A minibinder against coenzyme PQQ synthesis protein D

The target was coenzyme PQQ synthesis protein D (PqqD) from Actinomycetota, or possibly one domain of it: MAKASAVIKQSPEVISRAGPFGVVILAPRDIEPRLLEGSARLVWDLLSDWSTTENIAESLAELFGADHEVVARDVEMVINELIATEAIVVS

The starting design was a minibinder of 64 residues: SSENYSPAEAVELVLIIIEAKNRGKALKRLVKELGKDFARRVFRFLIRNYGLEKYREEFEEALQ

Modelled complex:
Amino acid sequence: MAKASAVIKQSPEVISRAGPFGVVILAPRDIEPRLLEGSARLVWDLLSDWSTTENIAESLAELFGADHEVVARDVEMVINELIATEAIVVS
Amino acid sequence: SSENYSPAEAVELVLIIIEAKNRGKALKRLVKELGKDFARRVFRFLIRNYGLEKYREEFEEALQ
């Protein structure tokens, strides 16, 4: 589980294809592609460059006009799933 | 009226619109559908996170 201050980014080994429905990714440990849509798509986009869970949560909470703690927990869940499949790398 | 765009959909629509010839009119129409408060949040998010600073004046014009 990465700390909120850990620096993370999309893994260069992920195969992805963006479309109007979201982005489909295939991480090195996955046997089937995964569709990222809605807020998960935004989390993924924000990891095109190095970032932190904290920065992502702040950006999305502002965008949604939502409570930071609620958004932060949702972002952490998405990030942890992406780490588990090695879809993102930790610095 | 009803604006049923999610934040992710609104972001994606702006990304499509800014490549169009008539983006000024399209942006104004989108702002009417989103409402000014939500549209302002979407534009700020795009400027900060998608490198769209160069569109700031067009976004401000759409917001009036």

The site was a largely helical surface of PqqD, where the nonpolar side chains of L42, L46, L60, L63 and F64 lay among acidic D45 and E62, basic R41 and a loop bearing P20. The binder met it with its first helix, through P7, A8, V11 and E12, and its third, through R41, V42, R44, F45, R48, N49 and Y50. All structures and outcomes here were predicted by computation, and none was measured. In each round a script mutated the best design so far, called the incumbent.

Round 1 introduced I18V/G24E/R44K. Binder I18 and G24, in the first and second helices, had no lasting contact with PqqD, while R44 formed a salt bridge with target E62. The variant was predicted to outperform the starting design and became the incumbent. K44 kept the salt bridge, as another long, positive side chain could, and V18 and E24 stayed off the target. The contacts did not explain the gain.

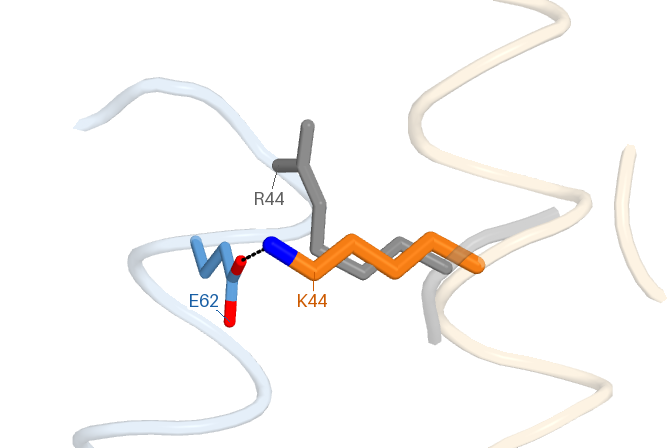
Binder R44K beside target E62, with the old side chain in gray, the new one in orange and the target in blue. Each close-up shows one of several predicted models, with close polar atoms joined by dashes; a bond that most other predictions lack is treated as absent in the text.

Round 2 tried A10G/D37E, at positions in the binder's first and third helices that did not engage the target. The pair was expected to weaken binding greatly, and no reliable complex could be modelled. Glycine makes a helix more flexible, so G10 may have loosened the segment carrying binder P7, A8 and V11, although its effect was not separated from that of D37E.

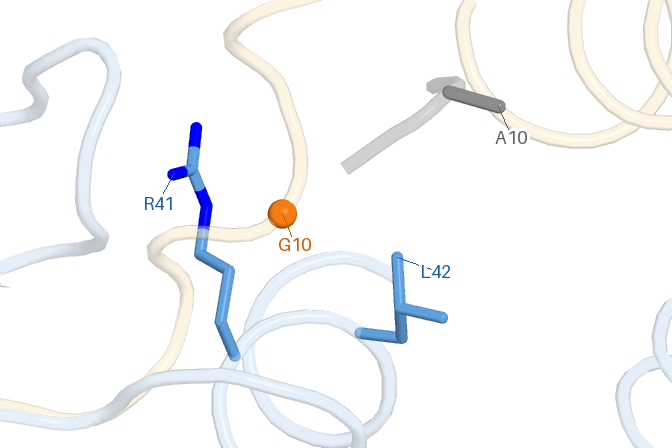
Binder A10G, overlaid on the earlier design's pose, near target R41 and L42.

Round 3 made R41F/Y50K in the third helix. Binder R41 had donated a hydrogen bond to the backbone of target L63, and Y50 had rested against target D45 and hydrogen-bonded to it. The prediction was strongly unfavorable, with no dependable placement of the binder. Phenylalanine could not supply arginine's hydrogen bond, and lysine, though opposite in charge to D45, lacked tyrosine's rigid ring. Either loss could have been responsible.

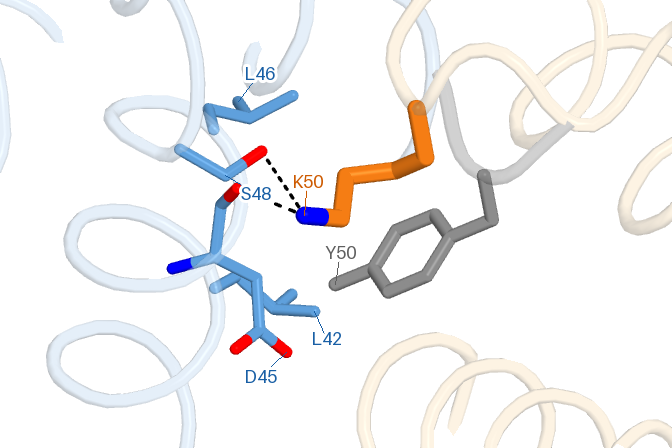
Binder Y50K with target L42, D45, L46 and S48.

Round 4 combined V11I/E12D/Y50K. Binder V11 had touched target L42, E12 had met target P20 and paired with target R41, and Y50 had bonded to target D45. The set was computed to reduce affinity sharply, leaving the bound geometry uncertain. The shorter aspartate may have failed to reach its partner, or isoleucine may have crowded L42. Y50K again came under suspicion without being isolated.

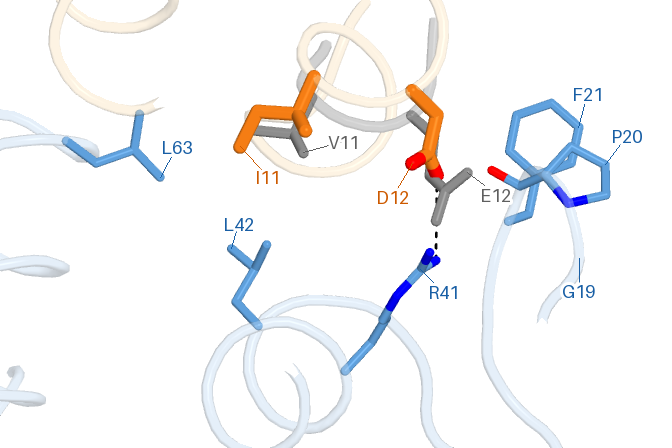
Binder E12D and V11I among target residues including P20, R41, L42 and L63.

Round 5 made the single mutation A20L, in a binder loop without steady contact to PqqD. It outperformed the incumbent in the prediction and was carried forward. The leucine found no partner on the target either, so the gain belonged to this mutation but had no visible cause at the interface.

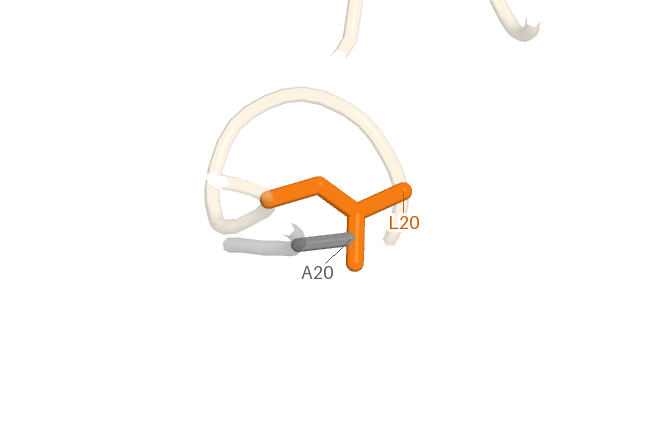
Binder A20L, with no target residue near enough to draw.

Round 6 tested E12R/K44Y/F45Y. Binder E12 and K44 had formed salt bridges with target R41 and E62, respectively, and F45 had nestled against target L46, S59, L60 and L63. The combination was expected to weaken binding. R12 now put a positive charge close to target R41, and Y44 lost hold of E62, whereas Y45 kept the neighbors of the phenylalanine. Repulsion and the lost ion pairs plausibly contributed, and a new hydrogen bond from binder N49 to target S59 was evidently not enough to compensate.

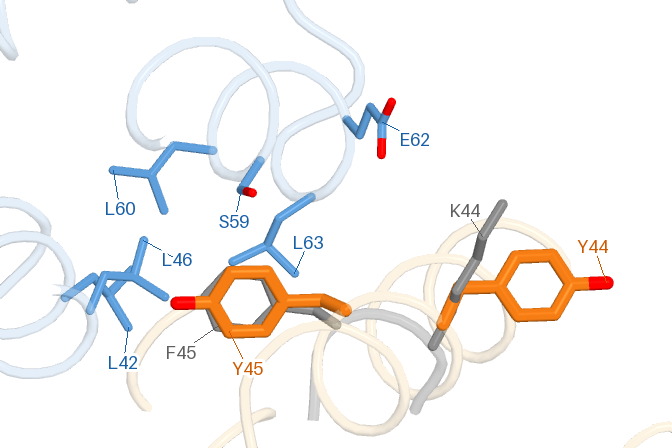
Binder F45Y and K44Y with target L42, L46, S59, L60, E62 and L63.

Round 7 applied F45Y alone, adding a hydroxyl to the binder ring that lay against target L46, S59, L60 and L63. The change was predicted to be unfavorable. Tyrosine touched the same residues but gained no hydrogen bond to the target. The likely cost was that of drawing a polar group out of water and placing it among leucines without a partner.

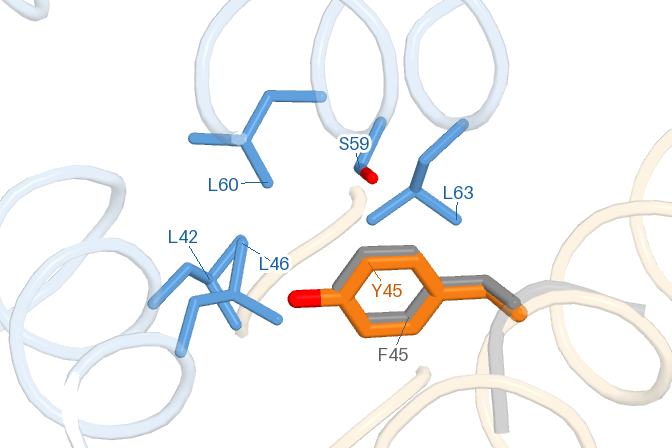
Binder F45Y with target L42, L46, S59, L60 and L63.

Round 8 brought in E12V/F45I/N49S. Binder E12 had contacted target P20 and R41, F45 had occupied the leucine patch, and N49 had leaned on target L46. Modelled affinity fell steeply, and no trustworthy pose emerged. Each replacement shortened a contacting side chain, and valine also removed a charge, so the loss may have been spread over both helices.

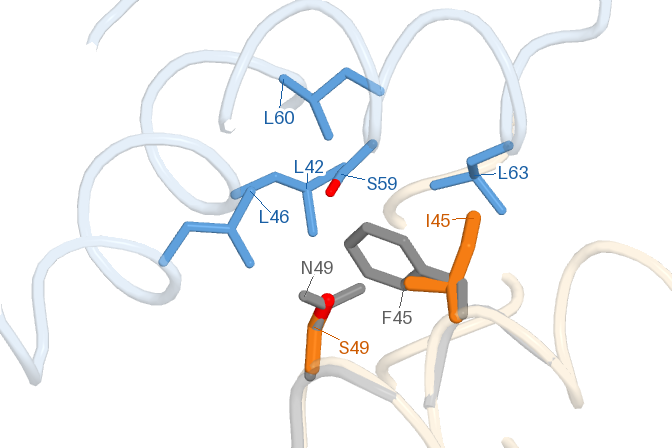
Binder F45I and N49S, overlaid on the earlier design's pose, near target L42, L46, S59, L60 and L63.

Round 9 tried F45V by itself, at the binder position facing target L46, S59, L60 and L63. The variant was predicted to underperform the incumbent by a wide margin and could not be placed with confidence. A short, branched side chain probably could not span the surface covered by the ring, and valine is also less suited to a helix. This one mutation was enough to unsettle the modelled complex.

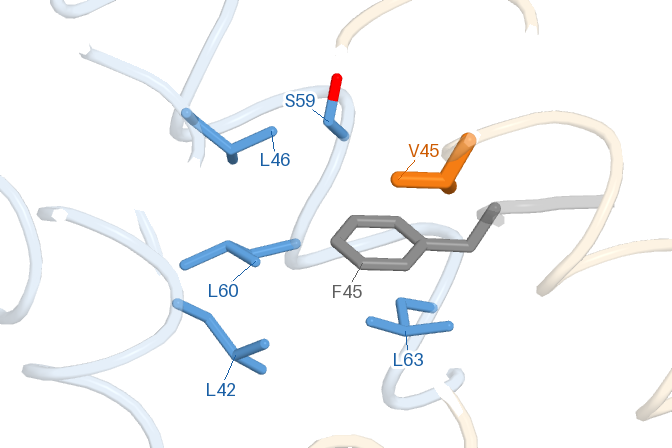
Binder F45V beside target L42, L46, S59, L60 and L63.

Round 10 introduced I16P/E19Y/Y50F. Binder I16 and E19, in the first helix, had no persistent target contacts, while Y50 was hydrogen-bonded to target D45. Binding was expected to be much weaker, and the model gave no settled arrangement. Phenylalanine lacked the hydroxyl needed for that bond, but proline could equally have disrupted the first helix, so the value of the hydroxyl remained open.

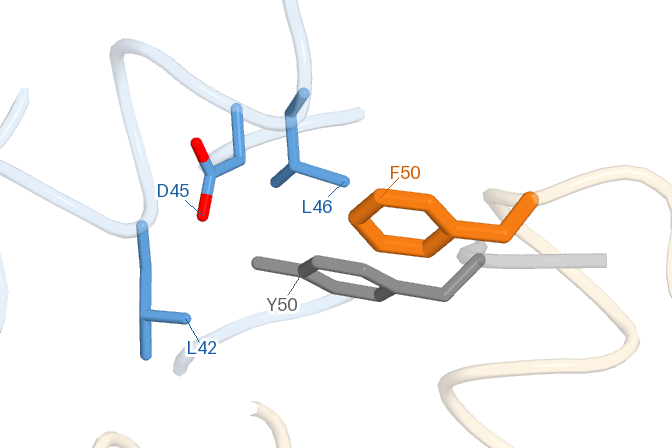
Binder Y50F with target L42, D45 and L46.

Round 11 changed consecutive residues of the third helix with R48Y/N49F/Y50M. The originals had supplied a salt bridge to target E62, a contact with target L46 and the hydrogen bond to target D45. The computed effect was highly unfavorable, and new contacts could not be assigned. The more hydrophobic set presumably served the acidic parts of the site poorly, though no single mutation could be blamed.

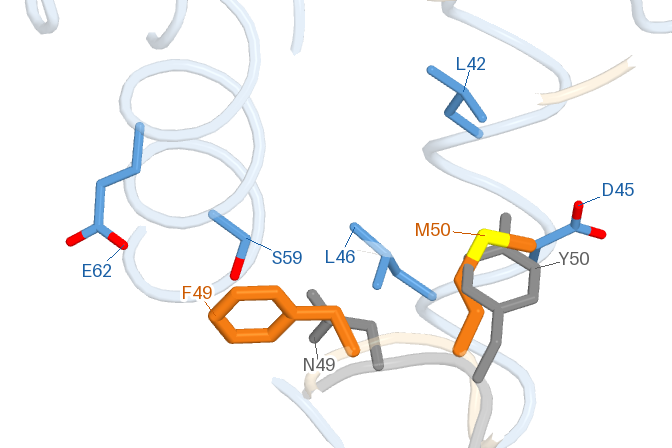
Binder N49F and Y50M with target L42, D45, L46, S59 and E62.

Round 12 made R41H/R48Q/Y50F, at binder residues that had engaged the target's L63 backbone, E62 and D45, in that order. The set was predicted to be strongly affinity-reducing and yielded no credible pose. Histidine had less reach than arginine, glutamine had no charge and phenylalanine had no hydroxyl, so several polar links may have given way together.

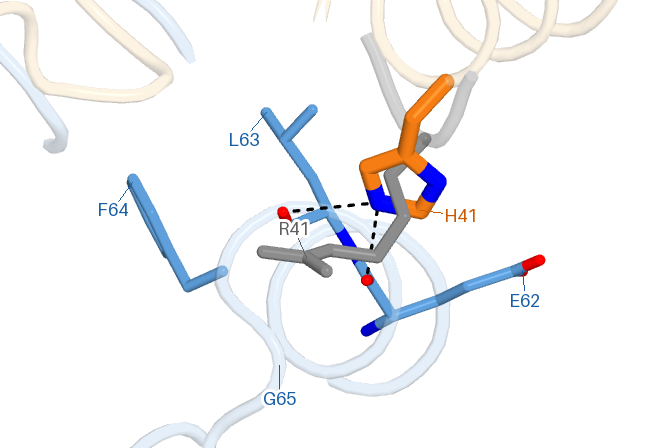
Binder R41H near target E62, L63, F64 and G65.

Round 13 applied L20E/N22D to the binder loop, where neither residue had a regular partner on PqqD. The variant was computed to outperform the incumbent and replaced it. Both acidic side chains also stayed clear of the target, leaving the gain unexplained by contacts. Since leucine and glutamate had each appeared at position 20 in an improved design, there was little reason to infer a need for hydrophobicity there.

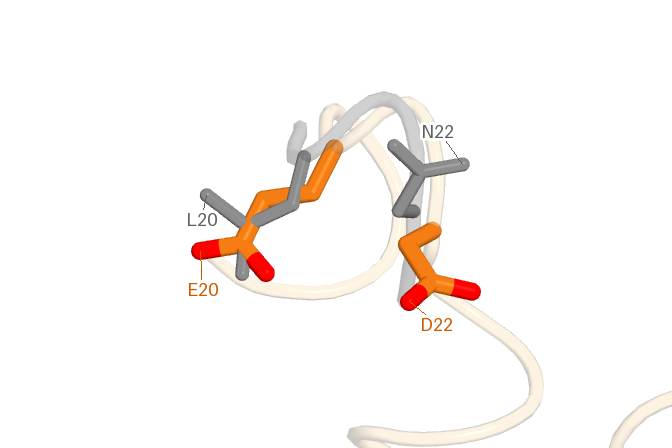
Binder L20E and N22D, with no target residue close enough to show.

Round 14 tested S2A, near the binder's amino terminus and outside the interface. It was expected to leave binding about as it was, and the incumbent was retained. Alanine likewise made no lasting contact, consistent with a position that had little part in recognition.

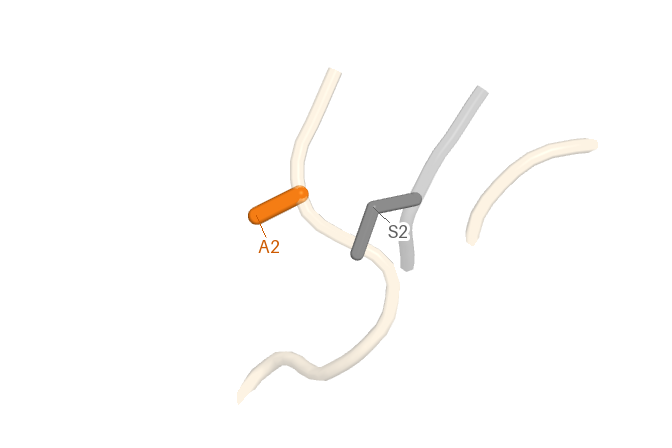
Binder S2A, with no target residue within drawing distance.

Round 15 combined R41E/K44E/F45Q. Binder R41 had bonded to the backbone of target L63, K44 had paired with target E62, and F45 had covered the leucine patch. The prediction was very unfavorable, and the binder's position was unresolved. The glutamates may have been repelled by E62, while glutamine offered a polar amide to a mostly nonpolar surface.

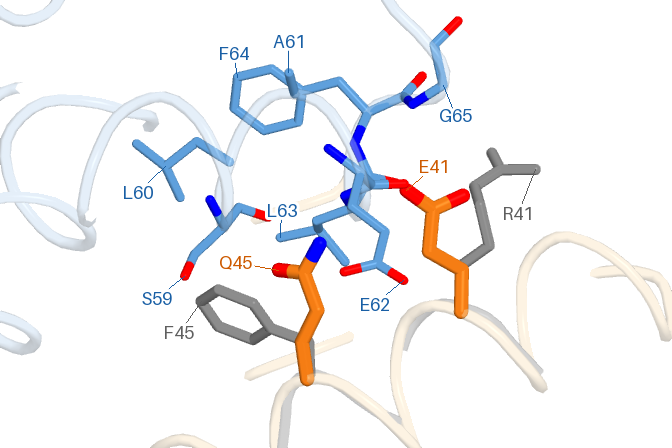
Binder F45Q and R41E, overlaid on the earlier design's pose, beside target S59 through G65.

Round 16 tried F45W/R48A, replacing the binder's ring on the leucine patch and one of its salt bridges to target E62. The pair was modelled as affinity-reducing. W45 still lay against target L46, L60 and L63 and hydrogen-bonded to both the backbone and side chain of S59. Binder N49 also bonded to S59, and binder V11 and I16 reached target L63 and P20, respectively. However, A48 touched nothing on the target, and binder K44 lost E62 as well. Losing both salt bridges may have outweighed the additions, or the larger ring may have shifted the helix.

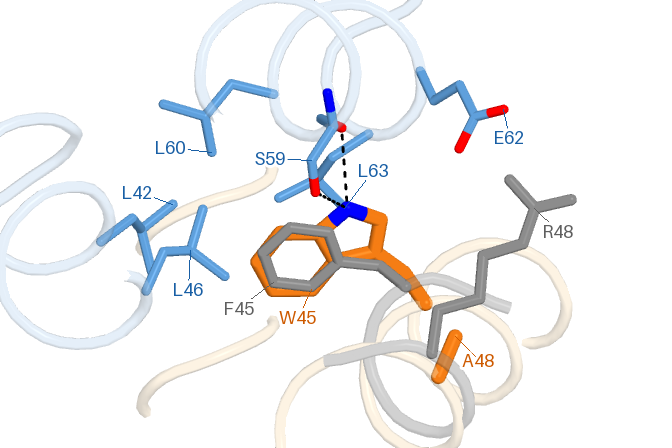
Binder F45W and R48A with target L42, L46, S59, L60, E62 and L63.

Round 17 introduced R29K/F38K/L46A. Binder R29, in the second helix, and binder L46, in the third, had no steady contact with PqqD, and F38 only grazed target L63. The variant was predicted to outperform the incumbent and was kept. None of the new side chains engaged the target, but binder V11 now pressed against target L63, E12 against target R41, and F45 against target L42. A small resettling of the helices may have allowed the closer fit, though which mutation caused it was unknown.

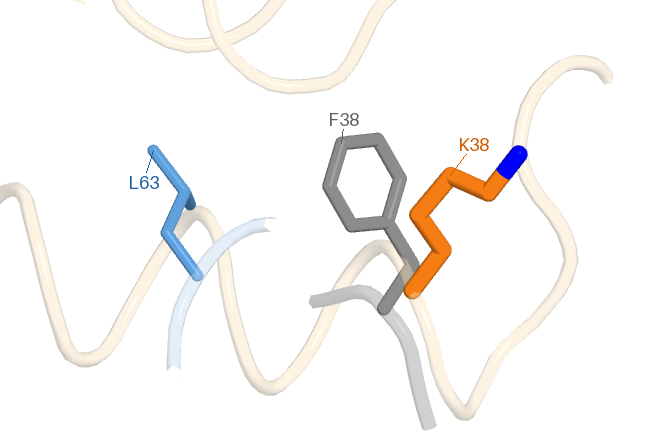
Binder F38K beside target L63.

The design from round 17 was the best overall, ranking far above the start in the predictions: SSENYSPAEAVELVLIIVEEKDREKALKKLVKELGKDKARRVFKFAIRNYGLEKYREEFEEALQ

It differed from the start by I18V/A20E/N22D/G24E/R29K/F38K/R44K/L46A, and its interface was modelled with confidence. Among the mutated residues, only K44 made steady contact with the target.

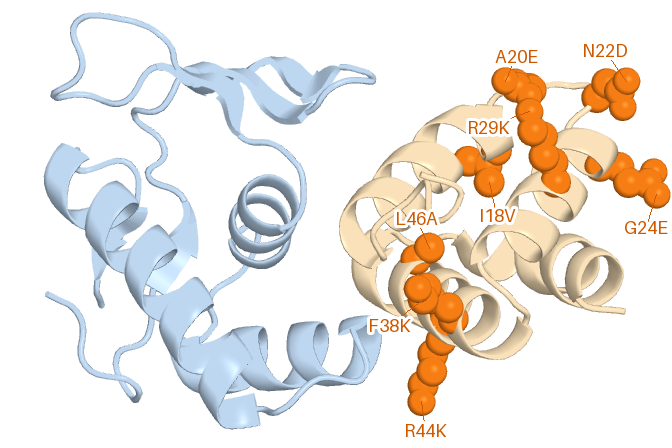
The whole final complex, with PqqD in pale blue, the binder in pale orange and side chains that differ from the start as orange spheres.

The predictions favored a binder that covered the leucines of PqqD with nonpolar side chains and complemented the charges around them. The clearest preference was for phenylalanine at binder position 45, against target L42, L46, S59, L60 and L63. Tyrosine alone was worse there and valine alone far worse, and no variant carrying isoleucine, glutamine or tryptophan matched it. In the binder's first helix, compact P7, A8 and V11 extended the nonpolar surface over target L42, L63 and F64, and I16 met target P20, although positions 7 and 8 were never varied.

Around this core, the favored binder had glutamate at 12 for target R41, positive side chains at 44 and 48 for target E62, arginine at 41 for the backbone of target L63, asparagine at 49 against target L46, and tyrosine at 50 for target D45. These preferences rested on combined mutations and were less certain, although every variant lacking Y50 fared far worse. The predictions argued against shrinking the central ring or making it polar, against removing or reversing the surrounding charges and, more tentatively, against glycine or proline within the first helix. Predicted gains came from preserving the chemistry of the contacts while varying the residues behind and beyond them.